Q: What is the target, and where does the binder sit?

A: It is an Asp23/Gls24 family envelope stress response protein from Coprothermobacter, possibly just one domain. An 84-residue minibinder pairs with its N-terminal strand and rests against neighbouring helices and loops. All structures and outcomes here come from comparing computed models, not from measurement.

Q: The target sequence is: MKIRIKAKAIAQYLSKVIKSCYGITSVPKSSLKDYASGLVGLYAYDEGVLVRIKDNVVYATVHVVVDPLSPIAAIVKNLRESLDYAFKKLLIKDYEVDVKIHVAKERA

The starting binder is: NEEEIEEKIEKLAEKAEELYEENEEEYIGIKDVKLDEDEDEDEDEDGDWYTYNIGNDFEEEYEGLSDREIFLKIFRHLAKILLQ

In silico complex, binder last:
């Protein structure tokens, strides 16, 4: 007996998780979507998240924007812990996460 | 609101139970837990799926429960997360 969930549903949930993490200023929007379009059929996408599943292992690439003046190392640690907890909540045991940090440009 | 979300989860669980009774060995996916009612054909391409093996992955956590009971518990749990 089996239950299955779509990669898109995972991407949508992870996108909500990262947007609620402390210190995350935003997620890349138009440029990430253009990148995902170039990978047609390979990845499920939602804002800041690309998901692929192979051999029942979830591979998630997460893109977030942080302020250069923030405690970036602490923010990344908390983000990784939040993502690990998110996969635990989804009852997903076989996953790998790649976090891509984008530093916002300083304004005047 | 939260009450409407809980009602949706109960309706989906009833539907999942019917599908379980009709198709014991087939996948019962969260595909039936779709929130958009009118736009499933053009946007909903079959993509990758993550699969949970009820008999293998949850036997120790739910010792004493039938496969049907474990299925419904896992289905409700996932639905609550994904519908929020």
């Amino acid at each position: 007996m089996k239950i299955r969930i779509k990669a898109k549903a995972i991407a949508q949930y992870l996108s909500k998780v990262i947007k609620s993490c402390y210190g995350i200023t935003s997620v890349p929007k138009s440029s990430l979507k253009d990148y995902a379009s170039g990978l047609v059929g390979l990845y499920a996408y939602d804002e800041g998240v690309l998901v692929r599943i192979k051999d029942n292992v979830v591979y998630a690439t997460v893109h977030v924007v942080v302020d250069p003046l923030s405690p970036i190392a602490a923010i990344v640690k908390n983000l990784r812990e939040s993502l690990d907890y998110a996969f635990k909540k989804l009852l997903i045991k076989d996953y790998e996460v790649d976090v891509k940090i984008h530093v916002a440009k300083e304004r005047a | 609101n939260e009450e409407e979300i809980e009602e949706k989860i109960e309706k989906l669980a009833e539907k999942a139970e019917e599908l379980y009774e009709e198709n014991e060995e087939e996948y019962i996916g969260i595909k039936d837990v779709k929130l958009d009612e009118d736009e499933d054909e053009d946007e909903d391409e079959d993509g990758d799926w993550y699969t949970y093996n009820i008999g293998n992955d949850f036997e120790e956590e739910y010792e004493g429960l039938s496969d049907r009971e474990i299925f419904l518990k896992i289905f409700r749990h996932l639905a609550k997360i994904l519908l929020q």

Round one makes K31D, W49Y and F58Y in the binder. K31 touches target K6, W49 covers target R4, I5 and K6, and F58 meets target L91. Do the predictions make this a priority?

A: Not particularly; predicted binding is about the same. D31 forms a salt bridge with target K6, Y49 covers the same stretch, and Y58 hydrogen-bonds to the target's L91 backbone. Binder I54 loses target M1, perhaps offsetting the gains. The starting binder remains the working design.

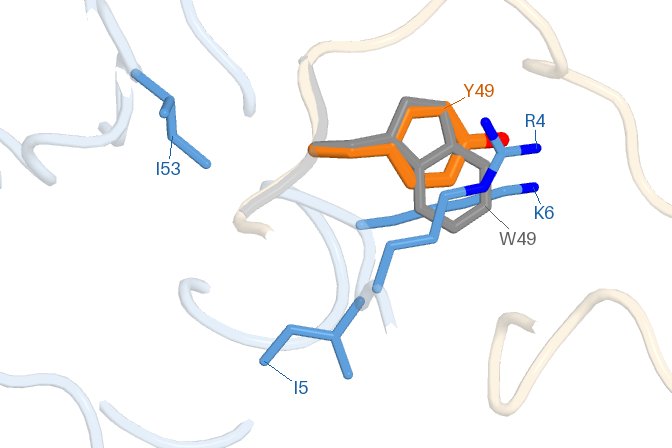
W49Y beside target R4, I5 and K6, with the old side chain gray, the new one orange and target residues blue. These views use one predicted model apiece and draw its polar contacts as dashes; only those that persist from model to model count as bonds in the text.

Q: Next come N23K, I28L and D48E. N23 grazes target M1, I28 pairs backbones with target K2, and D48 bonds to target A7 and I53. Do we lose predicted affinity?

A: No, it holds. E48 adds a salt bridge to target R52, while K23 and L28 have no lasting contact. Gain and loss may cancel, and nothing carries forward.

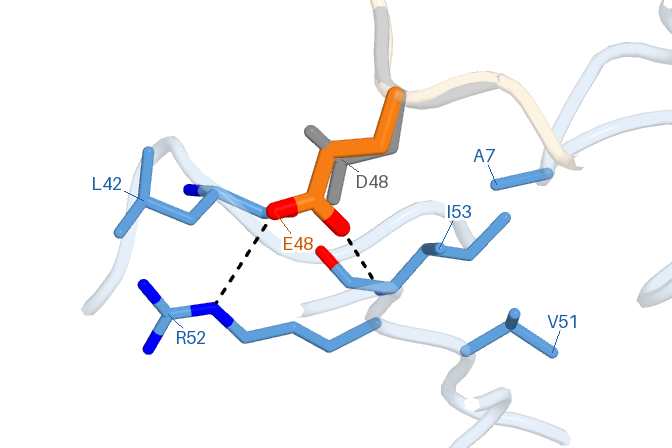
D48E near target A7, R52 and I53.

Q: Take W49Y, Y52I and F58Y. W49 and F58 sit as before; Y52 pairs with target I3 and touches target I5 and L90 to I92. Tell me whether modelled affinity rises or falls.

A: Neither, so the working design stays. I52 keeps the backbone pairing and target I5 but gives up the rest. Binder L78 now reaches target I5 and L91, possibly compensating.

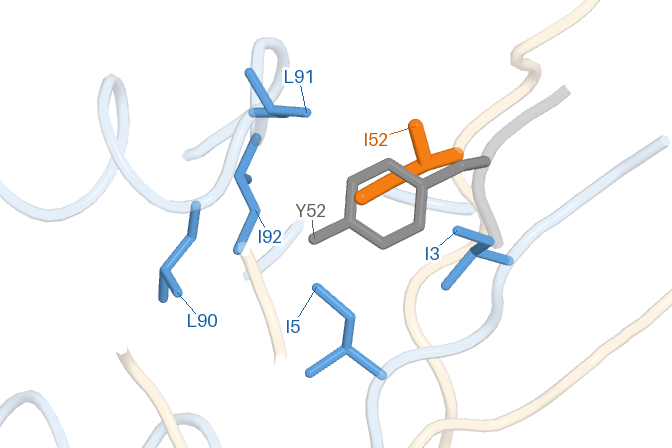
Y52I among target I3, I5, L91 and I92.

Q: Should I prioritize I30V, D48G and L82F? I30 touches target I5, D48 holds target A7 and I53, and L82 meets target I5 and A9.

A: There is no particular reason to; expected binding is level, and the edits are dropped. V30 shifts to target I3, and F82 adds target L90. G48 lets go of target I53, but binder G47 bonds to that backbone instead, so the aspartate seems dispensable.

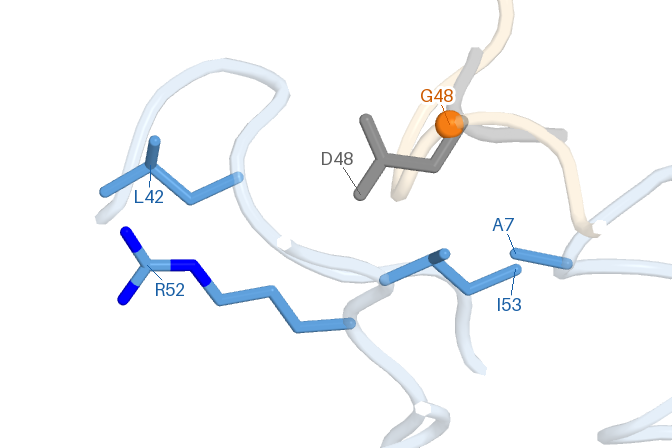
D48G near target A7 and I53.

Q: Y50 pairs with target I5 and touches target N56, V58 and I92. Y52 lies between target I3 and L91, and F71 covers target M1 and I3. Do Y50I, Y52W and F71W cost predicted affinity?

A: No, but they add none and are left behind. I50 trades target I92 for packing against I5 and I53. W52 keeps its hydrophobic neighbours, and W71 bonds to the target's K2 backbone. These sites apparently tolerate other large nonpolar groups.

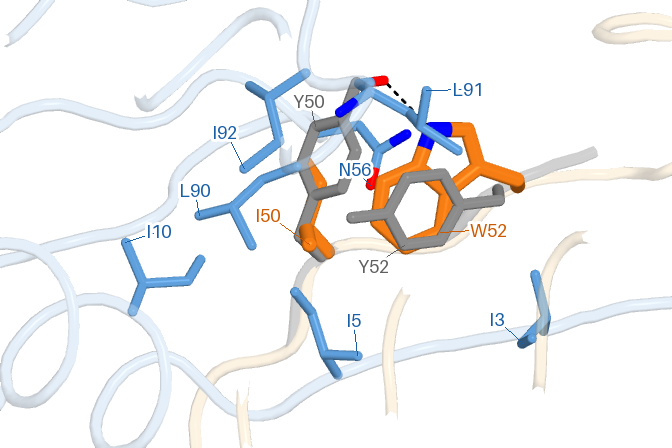
Y50I and Y52W with target I3, I5, N56 and I92.

Q: Now I9V, D48G and W49Y. I9 has no stable target contact, D48 holds target A7 and I53, and W49 spans target R4 to K6. Is the prediction a gain or a loss?

A: A gain, and this becomes the working design. V9 stays off the interface, Y49 keeps the same partners, and G48 still bonds to target A7. Binder G47 now bonds to the backbones of target G41 and I53, and D46 touches target G41. Glycine's flexibility may let the loop settle, but D48G and W49Y each appeared in neutral rounds, so no single edit earns the credit.

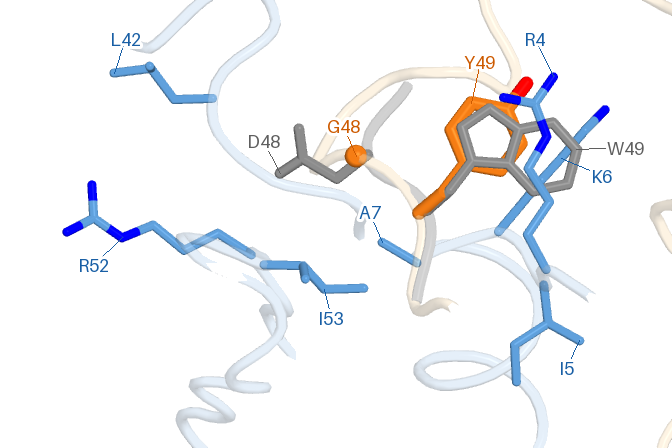
W49Y and D48G along target R4 to A7 and I53.

Q: Is Y27Q with D46E and N53L worth prioritizing? Y27 lies against target K2 and R4, D46 against target G41, and N53 against target K2.

A: No; predicted binding falls, so we discard them. All three new residues only brush the target. An aromatic ring can support the long stems of lysine and arginine, so losing Y27 plausibly contributes.

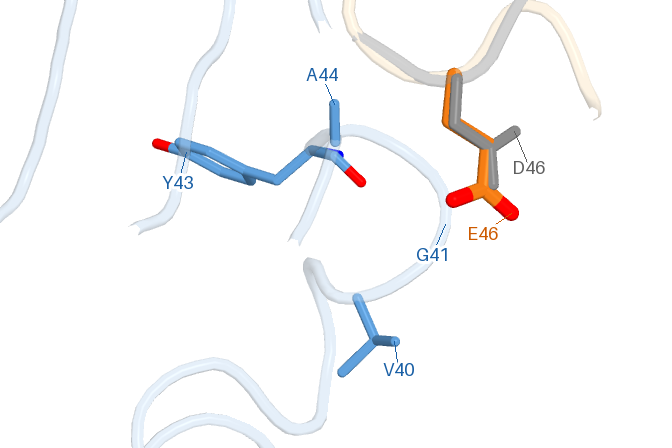
D46E near target G41, Y43 and A44.

Q: G48 bonds to target A7, Y49 covers target R4 to K6, and H77 contacts target K89 and L91. With G48Q, Y49E and H77F, do we lose affinity in the model?

A: Yes, and the working design stands. Q48 adds bonds to target L42 and I53, and F77 meets target Y13, but E49 loses target I5. The binder shifts, and its I28 unpairs from target K2. The new contacts seemingly cannot repay the disturbed strand.

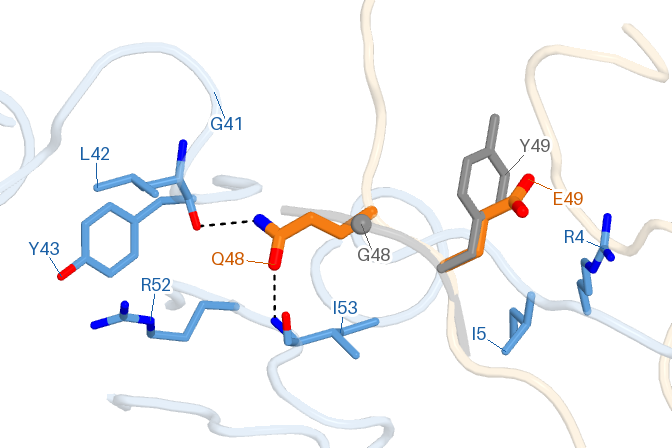
G48Q and Y49E with target R4, I5, L42 and I53.

Q: Consider G55L, F71L and L82Y. G55 skims target M1, F71 covers target M1 and I3, and L82 meets target I5, A9 and L90. Which way does computed affinity move?

A: Down, so these are dropped. L55 rests on target M1, L71 keeps its partners, and Y82 adds target I10. However, binder I54 loses its bond to target M1, and D46 leaves target G41. Replacing glycine may strain the loop, though the cause isn't isolated.

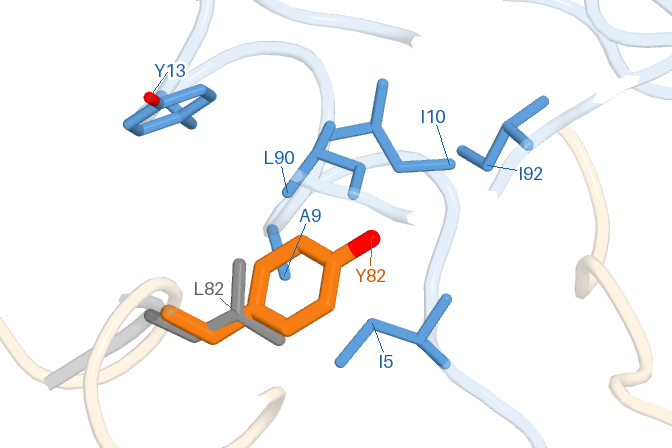
L82Y among target I5, A9, I10 and L90.

Q: Should D46I, Y50F and I54V go high on my list? D46 touches target G41, Y50 sits by target N56, V58 and I92, and I54 contacts target M1 and I3.

A: Not especially; predicted binding hardly moves, and we keep the working design. I46 and F50 retain their partners, while V54 keeps only target I3. The hydroxyl of Y50 looks unnecessary here.

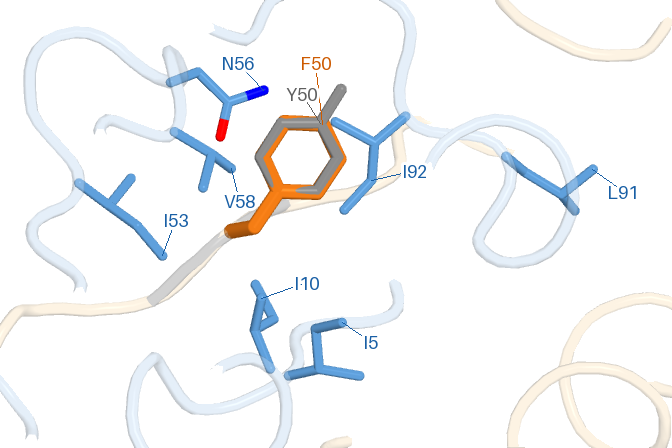
Y50F beside target N56, V58 and I92.

Q: K31 grazes target K6, Y52 contacts target I3, I5, L90 and L91, and F71 covers target M1 and I3. Do K31R, Y52M and F71H sacrifice expected affinity?

A: Yes, so none is kept. R31 only skims target R4, H71 keeps its partners, and M52 loses its packing against target I3 and its bond to L90. Binder I28 and I30 also lose strand contacts. A slimmer residue at 52 and a more polar one at 71 may suit this greasy patch less well.

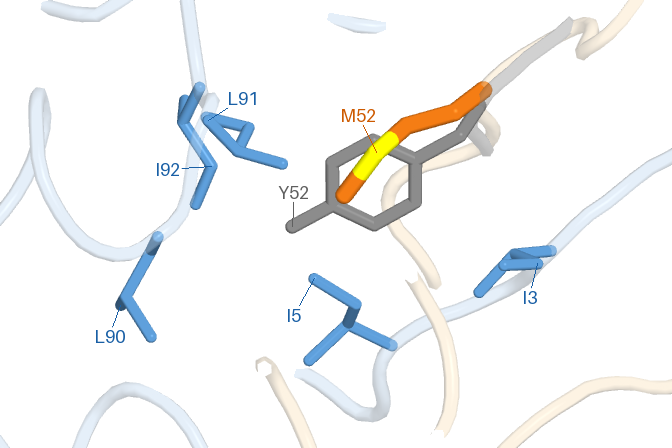
Y52M among target I3, I5, L90 and L91.

Q: Try I30V, Y50L and I81T. I30 holds target I3 to I5, Y50 touches target N56, V58 and I92, and I81 meets target Y13, K89 and L90. Is a gain or loss predicted?

A: Neither, and the working design stays. V30 loses target I3, T81 keeps its partners, and L50 adds packing with target I5, I10 and I53. Position 50 seems to need hydrophobic bulk more than a ring.

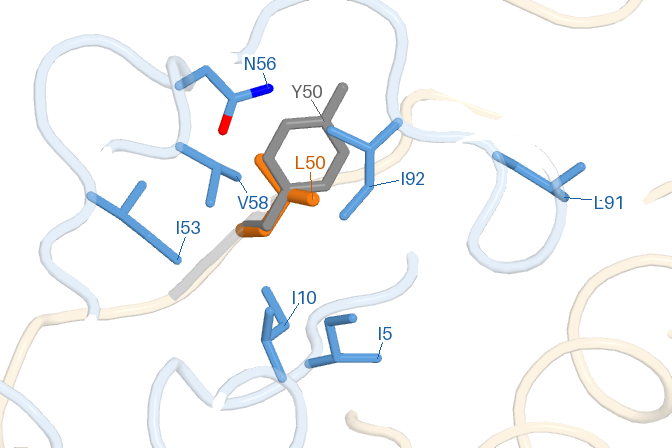
Y50L with target I5, I10, I53 and V58.

Q: Would you prioritize I30Q, K31Q and H77I? I30 grips target I3 to I5, K31 brushes target K6, and H77 contacts target K89 and L91.

A: No; modelled binding weakens, and we drop them. Both glutamines lack lasting contacts, I77 loses the bond to target K89, and binder I28 unpairs from target K2. Polar glutamine probably fits poorly against the target's isoleucines, though H77I could share the blame.

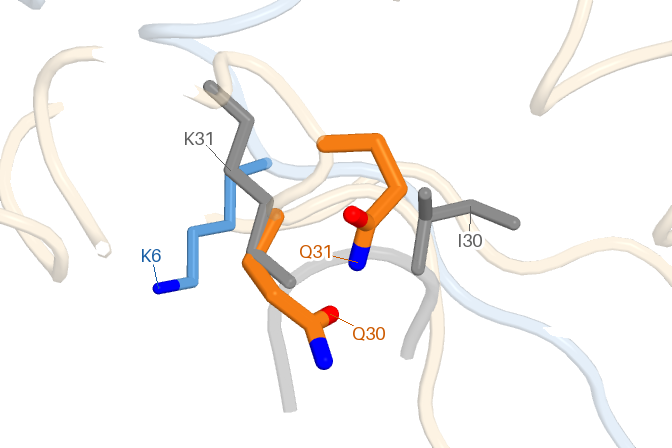
I30Q and K31Q near target K6, with the old binder laid onto the new pose.

Q: G48 bonds to target A7, F58 touches target L91, and L78 touches target L90. Do G48A, F58L and L78D lower predicted affinity?

A: Yes, sharply, so they are discarded. A48 keeps its bond, but L58 loses contact, D78 scarcely reaches the target, and binder I28 unpairs from target K2 and R4. A charge among hydrophobic side chains is costly, making L78D the likeliest cause, though it isn't tested alone.

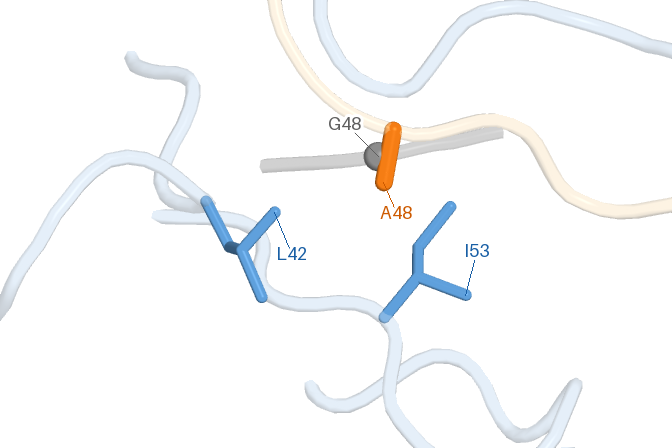
G48A near target L42 and I53.

Q: Next are K31D, I54P and F58Y. K31 grazes target K6, I54 holds target M1 and I3, and F58 touches target L91. Does the model show a gain or a loss?

A: A gain, giving a new working design. D31 bonds to the target's K6 backbone and nestles against K6 and A9. P54 loses contact and Y58 only skims target K93, while binder I28 gains target I3. Removing a positive charge beside K6 may help, and proline may stiffen the loop. Yet K31D and F58Y were part of a neutral first round, so context seems to matter.

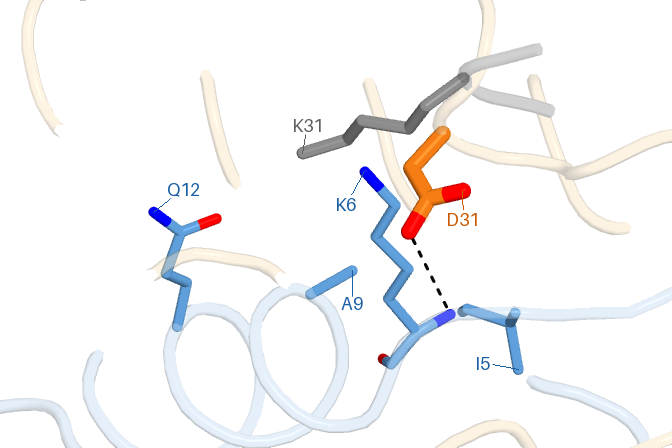
K31D beside target K6 and A9.

Q: Y52 now contacts target I3 to I5 and L90 to I92. I81 touches target Y13 and K16, and L82 target Q12 and Y13. Do Y52I, I81V and L82F deserve priority?

A: No; predicted binding drops, and they aren't kept. V81 retains its partners and F82 adds target K16, but I52 holds only target I3 and L91. The ring's reach may matter more here than in round three, where Y52I was tolerated.

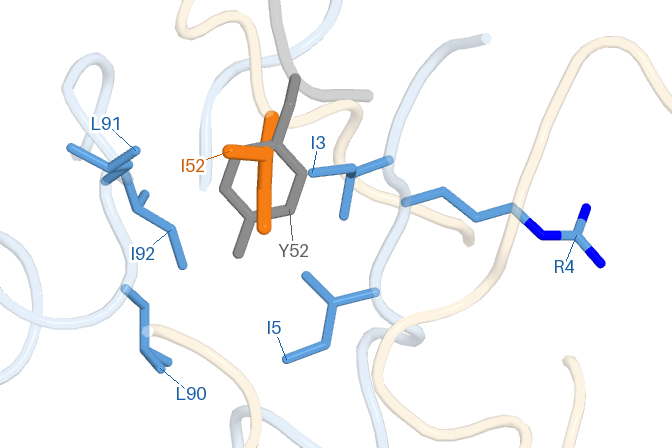
Y52I among target I3, I5, L91 and I92.

Q: I30 grips target I3 to I5, while L35 and N53 have no steady partners. Do I30V, L35F and N53D cost modelled affinity?

A: Yes, so the working design stands. V30 and binder I28 both lose target I3, while F35 and D53 stay off the interface. I30V was tolerated in earlier combinations, and the contacts don't clearly explain this loss.

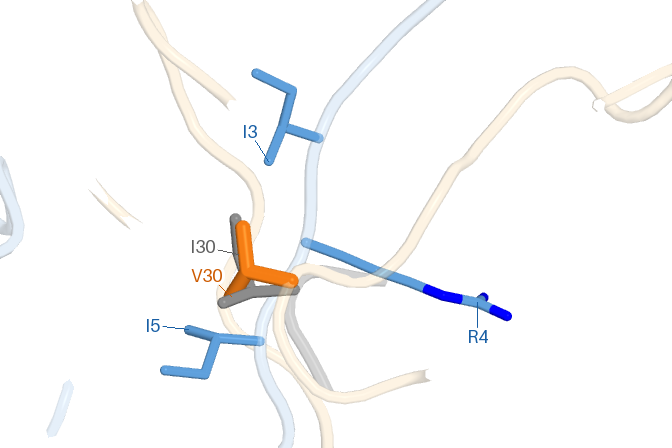
I30V along target I3, R4 and I5.

Q: Combine I30V, I81V and L82F, with I30 on the target's strand and I81 and L82 around target Y13. Does expected affinity rise or fall?

A: Neither, and they aren't adopted. V30 loses target I3, V81 keeps its partners, and F82 adds target K16. By comparison, this points to Y52I in round sixteen, and to L35F or N53D in round seventeen, as the likely liabilities.

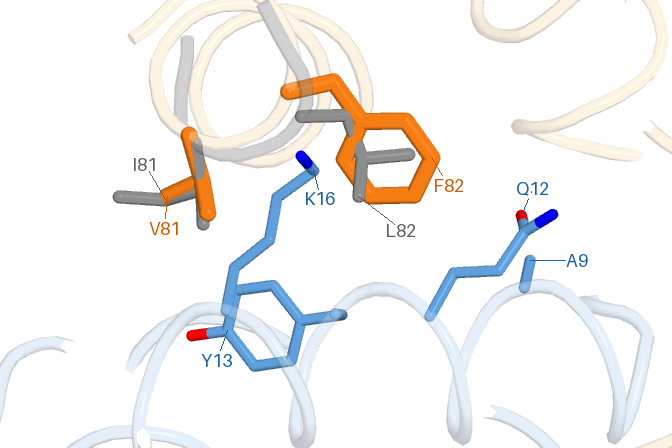
L82F and I81V against target Q12, Y13 and K16.

Q: Which design is best overall?

A: The one from round fifteen, carrying I9V, K31D, D48G, W49Y, I54P and F58Y. It is predicted to bind far better than the start, with a confidently modelled interface.

Its sequence is: NEEEIEEKVEKLAEKAEELYEENEEEYIGIDDVKLDEDEDEDEDEDGGYYTYNPGNDYEEEYEGLSDREIFLKIFRHLAKILLQ

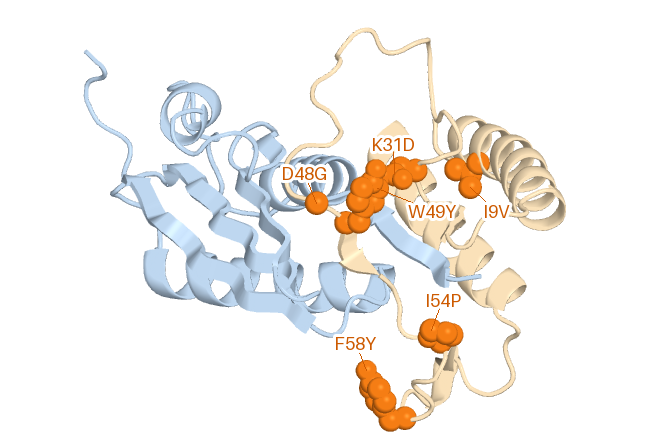
The final complex, with the target pale blue, the binder pale orange and side chains that differ from the start as orange spheres.

Q: What does this target want from a binder?

A: The predictions favor backbone pairing on both sides of the target's N-terminal strand, through binder 28 and 30 on one side and 48, 50 and 52 on the other. They favor hydrophobic residues at 30, 50, 71 and 78 and a large aromatic at 52, facing target I3, I5 and L90 to I92. Tyrosines at 27 and 49 suit the target's lysine and arginine stems. Glycine at 48 and aspartate at 31 belong to improved combinations, while 81 and 82 tolerate some variety. Avoid charge at 78, polar residues at 30 and edits that loosen the strand pairing, since extra contacts elsewhere often bring no predicted gain.